The target is the PP5 protein from Symbiodinium.

Target sequence: MAEAERVRQQGNMAVKAGHWREAIEFYTQALGLVGMHTGCREHALILGNRCHCYMRLGRHGDARADAERAVEVDPTYTKGLYRLALCQKELSDLAGAWESATRAAALEPTNPEISVLQATIARLEG

Starting binder sequence: SEEAEELKRLVRRLMRLLRERRRRFRRRMRRGEVDVDESMFQEELYENFMEYLEDILDALDEGMPEERIRRLRRMVEKIIRQIERQ

Co-folded model of the target and the binder:
Amino acid sequence: MAEAERVRQQGNMAVKAGHWREAIEFYTQALGLVGMHTGCREHALILGNRCHCYMRLGRHGDARADAERAVEVDPTYTKGLYRLALCQKELSDLAGAWESATRAAALEPTNPEISVLQATIARLEG
Amino acid sequence: SEEAEELKRLVRRLMRLLRERRRRFRRRMRRGEVDVDESMFQEELYENFMEYLEDILDALDEGMPEERIRRLRRMVEKIIRQIERQ
Repeated sequence: MAEAERVRQQGNMAVKAGHWREAIEFYTQALGLVGMHTGCREHALILGNRCHCYMRLGRHGDARADAERAVEVDPTYTKGLYRLALCQKELSDLAGAWESATRAAALEPTNPEISVLQATIARLEG
Repeated sequence: SEEAEELKRLVRRLMRLLRERRRRFRRRMRRGEVDVDESMFQEELYENFMEYLEDILDALDEGMPEERIRRLRRMVEKIIRQIERQ
């Protein structure tokens, strides 16, 4: 689906300019273009990008919903799990954050950034 | 303690390495050499990593059990080696 990818790139240009609301509009438009021929990873990537923009605006509930859907669409999307854990942490769902980060660690067991995320979550629980 | 001071030194070294990595990454981004999708993720990683390291320094000033200091030192040393190989 070349059109969804093209619109996603427009969202990326808005992100580069720091225009978070505009980027969200483009990613939302791109999601409307997702069809049966769109790869799972491409679909998840659009959701992950919109999640990032929601996080920048402090809209953590909207960000979490996008990260959840991204992980549902592509369960091997480690960045999606990482973002989901971040959103859950910001919403004080520390049990959920731990579970999401643990799933990310299972996919990339030697990745130090995921280990640091897990340590951050553990510190907040006390 | 001697272990606590060593961990502080390693944490500060790691923070400098992460700042350097971020500067190099941002230069590449300005040149259009990095995918914007990856750029967003790299900033997320950096922010979380720095927050964690700052929390470690604060905890060390407040007092931290020696066993925890030893575990953290091993983790930080491992990460430093991984970054320096890159």

Every structure and binding effect described here is a computed prediction, and none has been measured.

The first round makes the mutation Arg21Asp in the binder's first helix, where the arginine forms a salt bridge with the target's Glu113. Introducing Arg21Asp is predicted to lower binding, so the starting design remains the parent. The aspartate finds no lasting partner, although the binder's Met75 now meets the target's Ala119. The likely cost is the charge reversal, which removes an attraction and puts one acid near another.

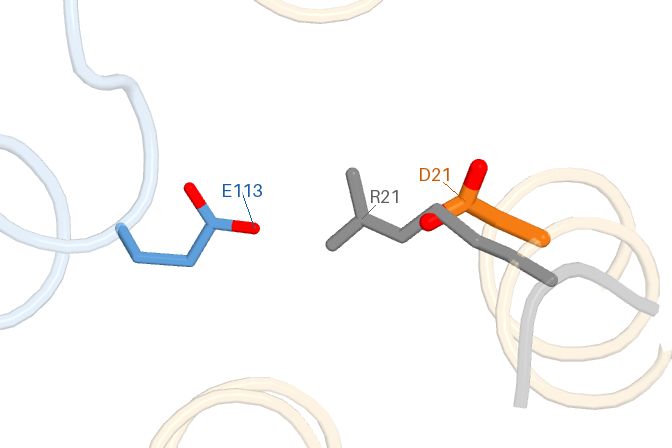
Arg21Asp beside the target's Glu113, with the old side chain in gray, the new one in orange and target residues in blue. Only one of the repeated predictions is pictured each time, with dashes for its possible hydrogen bonds; only those that persist from model to model count as bonds in the text.

Next is Asp55Ala, in the second helix. The aspartate lies against the target's Arg123, making both a salt bridge and a backbone hydrogen bond with it. Applied to this binder, Asp55Ala is predicted to be beneficial, and the variant becomes the parent. Alanine keeps the close contact and the backbone bond while giving up the salt bridge. That bridge may not repay the cost of stripping water from the acid, and alanine also suits a helix better.

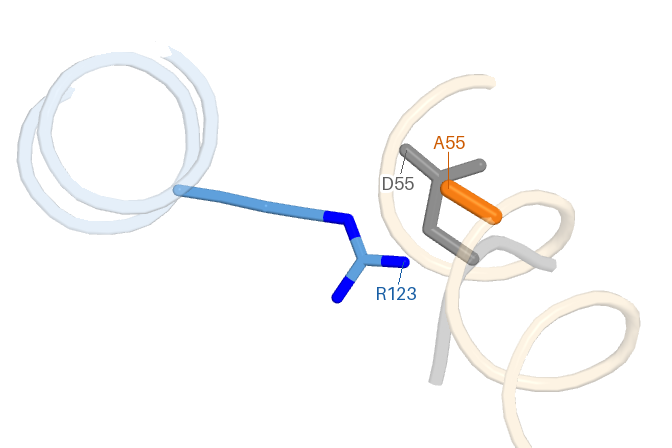
Asp55Ala and the target's Arg123.

Ala59Asp changes a residue one helical turn further along, which only grazes the target's Arg123. For this variant, predicted affinity rises relative to the parent, and the mutation is carried forward alongside Ala55. Asp59 forms a salt bridge with Arg123. Elsewhere, the binder's Glu44 takes over contact with the target's Leu86 from the binder's Asn48, which gains a hydrogen bond to the target's Thr120. Position 59 seems a better place from which to pair with the arginine, though these other adjustments may contribute.

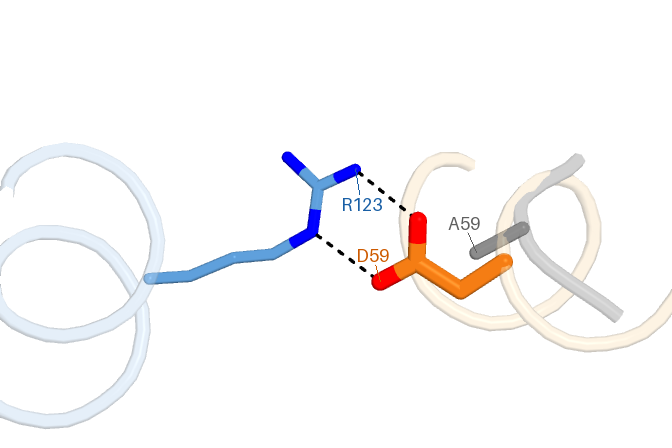
Ala59Asp and the target's Arg123.

Tyr52Arg replaces a second-helix ring that rests on the target's Val116, Ala119 and Thr120. Introducing it is expected to lower binding sharply, and the parent is kept. No reliable bound arrangement emerges, so the new contacts are unknown. A flexible, charged side chain is probably a poor cover for this largely nonpolar patch, especially with the target's positive Arg123 nearby.

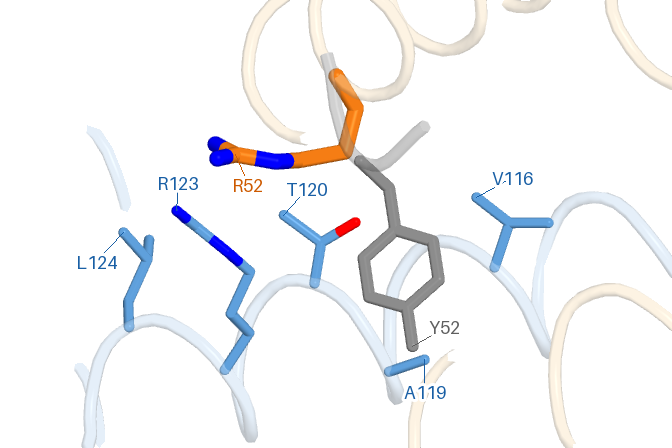
Tyr52Arg with the target's Val116, Ala119, Thr120, Arg123 and Leu124.

In the binder's third helix, Ile79Leu alters a side chain that touches the target's Pro112. The mutation is predicted to be neutral for binding and is not adopted. Leucine reaches the same proline, while the binder's Met29 loses contact with the target's Lys16. The two nonpolar side chains are equal in size, and their different branching appears to matter little here.

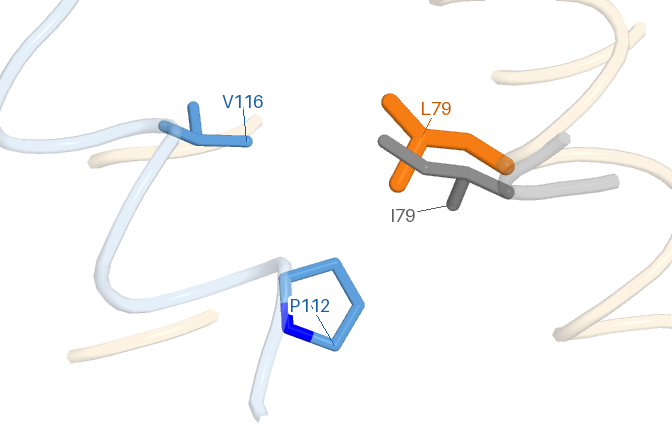
Ile79Leu with the target's Pro112 and Val116.

Met40Lys falls in the second helix, where methionine nestles among the target's Val15, Asn49 and His52. Modelled affinity falls steeply, and the parent stands. The variant cannot be placed on the target with confidence. Lysine has a similar reach to methionine, but it would presumably bring a charge into a sheltered spot that suits a nonpolar side chain.

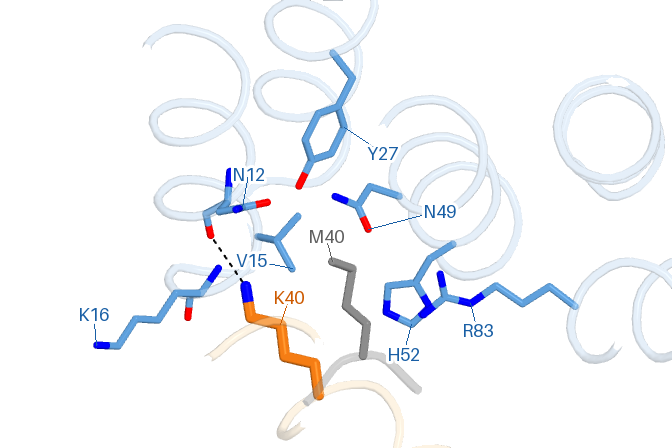
Met40Lys among target residues including Val15, Asn49 and His52.

Gln82Glu adds a negative charge near the end of the third helix, where glutamine leans on the target's Pro112. Introducing Gln82Glu is predicted to leave binding about intact, and the parent is unchanged. The glutamate makes no persistent contact with the target, which suggests that the glutamine's contact at this edge is worth little.

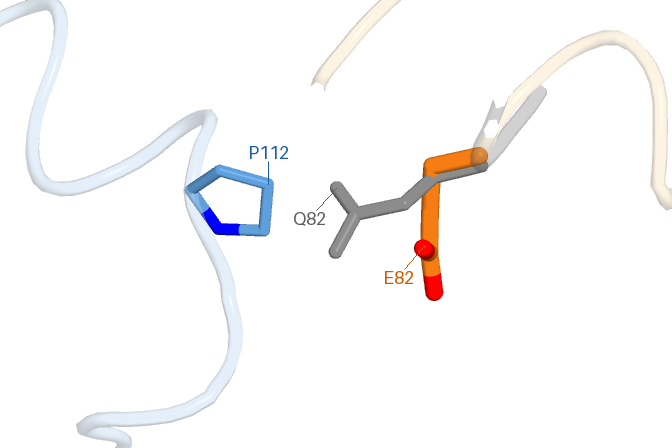
Gln82Glu and the target's Pro112.

Asn48Leu removes a second-helix amide that touches the target's Leu117 and hydrogen bonds to its Thr120. Applied to the parent, it is predicted to be detrimental and is set aside. Leucine touches more of the target, namely Tyr82, Val116, Leu117 and Thr120, and the binder's Met75 reaches the target's Ser115. However, the hydrogen bond is gone, as are the links from the binder's Arg21, Glu44 and Ile79 to the target's Glu113, Leu86 and Pro112, respectively. The added nonpolar contact apparently fails to make up for the lost bond and the disturbed neighbors.

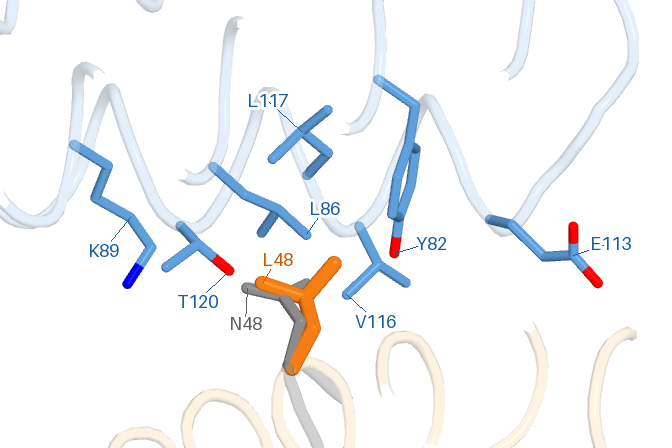
Asn48Leu among target residues including Tyr82, Val116, Leu117 and Thr120.

Arg30Trp puts a large aromatic group on the first helix, where arginine just brushes the target's Lys16. Computed affinity stays level, and the mutation is not taken up. Tryptophan makes equally little contact with the lysine. This position probably sits too far out for either charge or bulk to count.

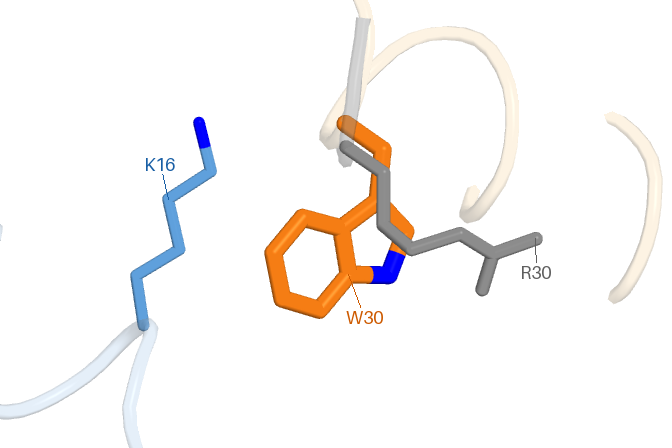
Arg30Trp and the target's Lys16.

Ala55Asp restores the original residue at position 55, now with Asp59 present. The parent's alanine sits against the target's Arg123. Introducing Ala55Asp is predicted to lower binding, so alanine stays. The aspartate regains its salt bridge with Arg123, but the binder's Asn48 loses its hydrogen bond to the target's Thr120 and again displaces the binder's Glu44 at the target's Leu86. Alanine is thus favored with or without Asp59, consistent with an acid at position 55 costing more than its salt bridge returns.

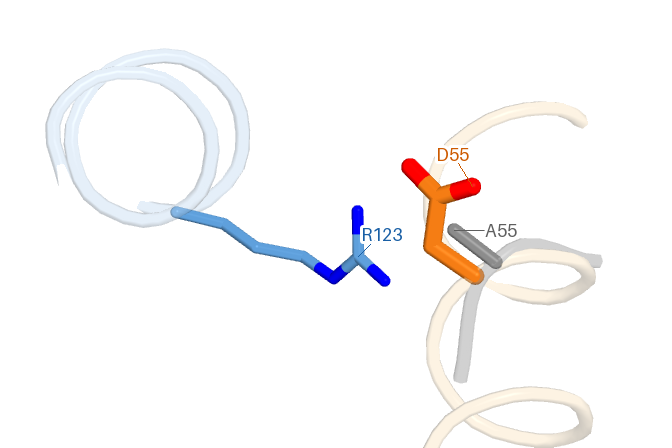
Ala55Asp and the target's Arg123.

Asp37Asn removes the charge from a second-helix residue that forms a salt bridge with the target's Arg8 and a hydrogen bond with its Asn49. The mutation is expected to be detrimental to binding and is dropped. Asparagine keeps the bond to Asn49 and adds one to the target's Lys79, while the binder's Asn48 touches the target's Leu86. Since the side chain's shape hardly changes, the lost charge pairing with Arg8 is the likeliest cause.

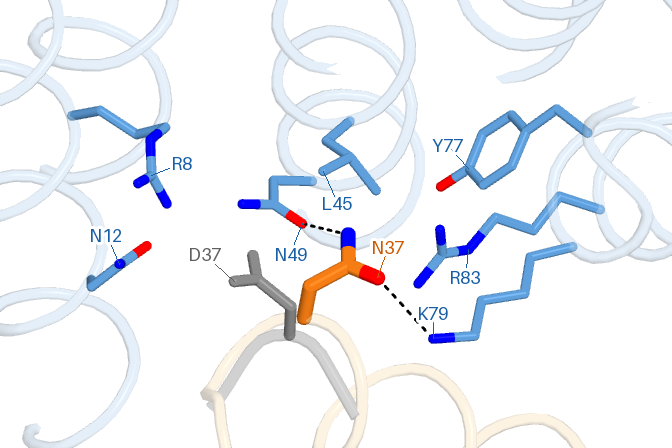
Asp37Asn among target residues including Arg8, Asn49 and Lys79.

Phe49Met exchanges a second-helix ring, lying against the target's Glu113 and Val116, for a flexible nonpolar chain. For this variant, predicted affinity falls far below that of the parent, which is retained. Methionine touches the same two residues, but the binder moves on the target. Its Met29, Val36 and Met40 lose the target's Lys16, Val15 and Asn49, respectively, while its Met40, Phe41 and Tyr52 pick up the target's Asn12, Arg83 and Leu86. The local contacts do not account for so large a drop.

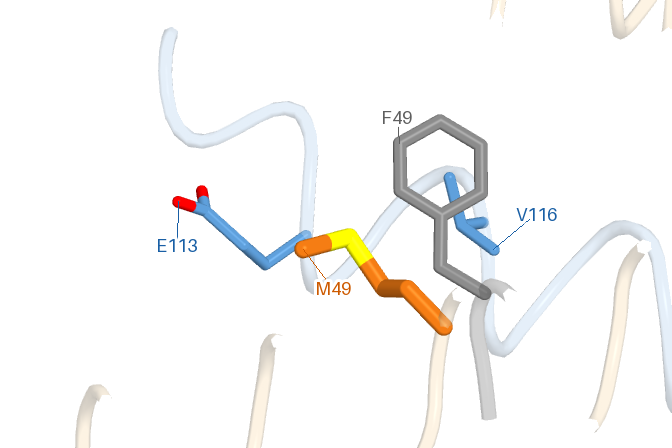
Phe49Met with the target's Glu113 and Val116.

Glu38Pro comes early in the second helix, where glutamate forms a salt bridge with the target's Lys79. Introducing it is predicted to lower binding greatly, and the parent is kept. Proline has no stable contact with the target, and the binder adopts a different pose. Proline both removes the charge and constrains the backbone; either could be responsible, and this round cannot separate them.

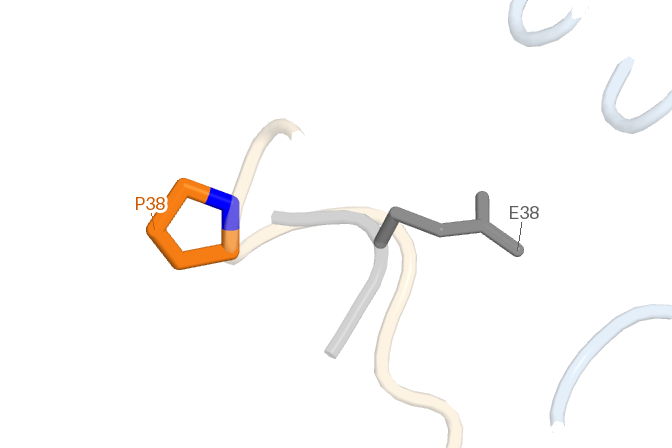
Glu38Pro, with the parent binder superimposed on the variant's pose and no target residue near enough to be drawn.

Asp37Tyr returns to the aspartate that engages the target's Arg8 and Asn49. Applied to this binder, it is predicted to be highly detrimental and is discarded. No trustworthy complex is obtained. Like asparagine, tyrosine lacks the charge to pair with Arg8, and its much larger ring may also crowd this polar site, which would explain the heavier penalty.

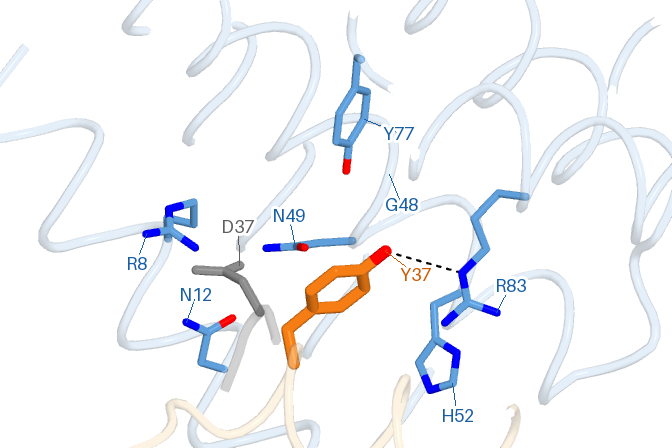
Asp37Tyr among target residues including Arg8, Asn12 and Asn49.

Leu45Ile changes the branching of a second-helix residue in contact with the target's Tyr82 and Glu113. Modelled affinity stays about level, so the parent keeps its leucine. Isoleucine preserves both contacts, suggesting that a nonpolar side chain of this size serves in either shape.

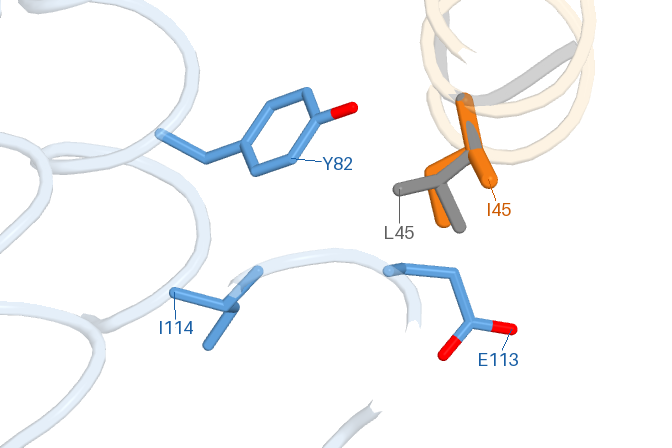
Leu45Ile with the target's Tyr82, Glu113 and Ile114.

Phe49Gly removes the whole side chain that meets the target's Glu113 and Val116. Introducing Phe49Gly is predicted to leave binding roughly intact, and it is not carried forward. Glycine scarcely reaches Val116. The binder shifts and loses the same contacts with the target's Lys16, Val15 and Asn49 as in the methionine variant. This time its Leu18 and Arg21 settle against the target's Glu113 and Pro112, and its Met40 again meets the target's Asn12. The first-helix contacts may compensate for the missing ring, but why glycine is tolerated when methionine is not remains uncertain.

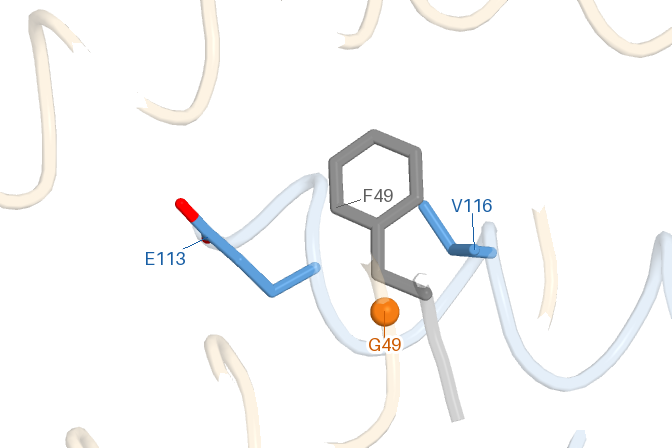
Phe49Gly with the target's Glu113 and Val116.

Met40Asn places a short polar residue where methionine contacts the target's Val15, Asn49 and His52. The mutation is predicted to be strongly detrimental, and the parent stands. Asparagine still touches Val15 and hydrogen bonds to the backbone of the target's Asn12, but no longer reaches the other two. The binder slides, gaining contacts with the target's Gln9, Met13 and Arg83 and losing others, including the hydrogen bond from its own Glu44 to the target's His52. Together with the lysine result, this suggests that the site needs a long, uncharged, nonpolar side chain.

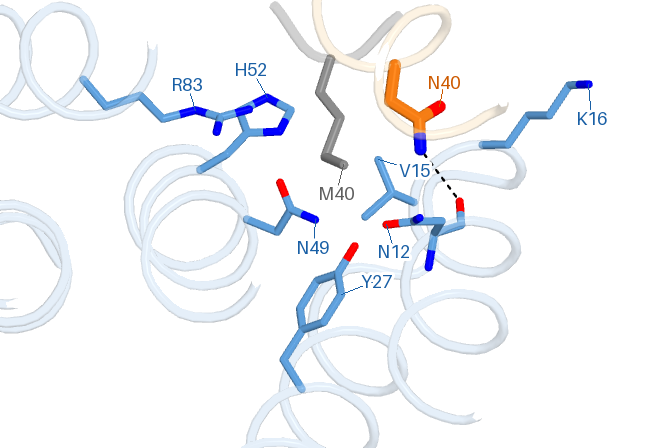
Met40Asn among target residues including Asn12, Val15, Asn49 and His52.

Val36His enlarges a residue at the start of the second helix that fits against the target's Asn12 and Val15. For this variant, predicted affinity falls markedly, and the mutation is not kept. Histidine hydrogen bonds to the target's Lys16 instead. The binder is displaced, and its Met40 leaves the target's Asn49 and His52 for Asn12, while new contacts form with the target's Ala119 and Pro109. The larger, more polar ring probably cannot occupy valine's place without dislodging the neighboring methionine.

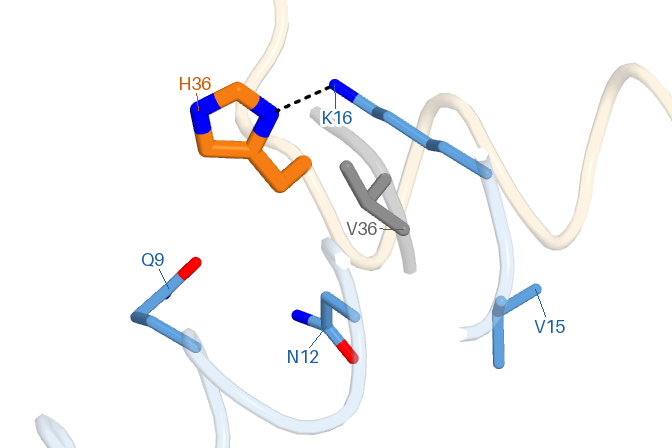
Val36His with the target's Gln9, Asn12, Val15 and Lys16.

The best design overall carries Asp55Ala and Ala59Asp. It is predicted to bind far better than the starting design, with a confidently modelled interface.

Final binder sequence: SEEAEELKRLVRRLMRLLRERRRRFRRRMRRGEVDVDESMFQEELYENFMEYLEAILDDLDEGMPEERIRRLRRMVEKIIRQIERQ

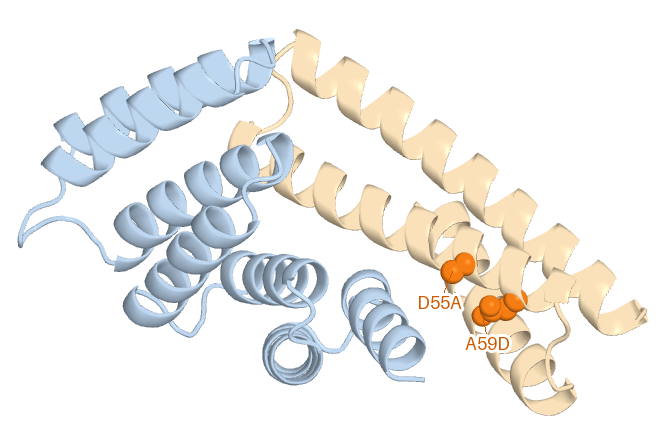
The final complex, with the target in pale blue, the binder in pale orange and the side chains that differ from the start as orange spheres.

The predictions favor a binder whose second helix carries most of the interface, combining well-fitted nonpolar side chains with acids aimed at the target's basic residues. On the binder, they favor a compact Val36 against the target's Asn12 and Val15, a long nonpolar Met40 among its Val15, Asn49 and His52, and an aromatic Tyr52 over its Val116, Ala119 and Thr120. Binder position 45 accepts leucine or isoleucine, while position 48 does better with asparagine, which can hydrogen bond to the target's Thr120, than with leucine.

The favored charge pairs join the binder's Asp37, Glu38 and Asp59 to the target's Arg8, Lys79 and Arg123, respectively, and the binder's Arg21 to the target's Glu113. The binder's Phe41, Glu44 and Glu47 also engage the target in the final model, but their importance is untested. Binder positions 30, 79 and 82 tolerate the substitutions tried without any predicted gain.

The predictions argue against lysine or asparagine at binder position 40, arginine at 52, bulky rings at 36 and 37, loss of the charge at 37, proline at 38 and an acid at 21. Methionine is disfavored at 49, even though glycine is tolerated there. An added salt bridge does not always help: near the target's Arg123, the favored arrangement is alanine at binder position 55, with the acid one turn away at 59.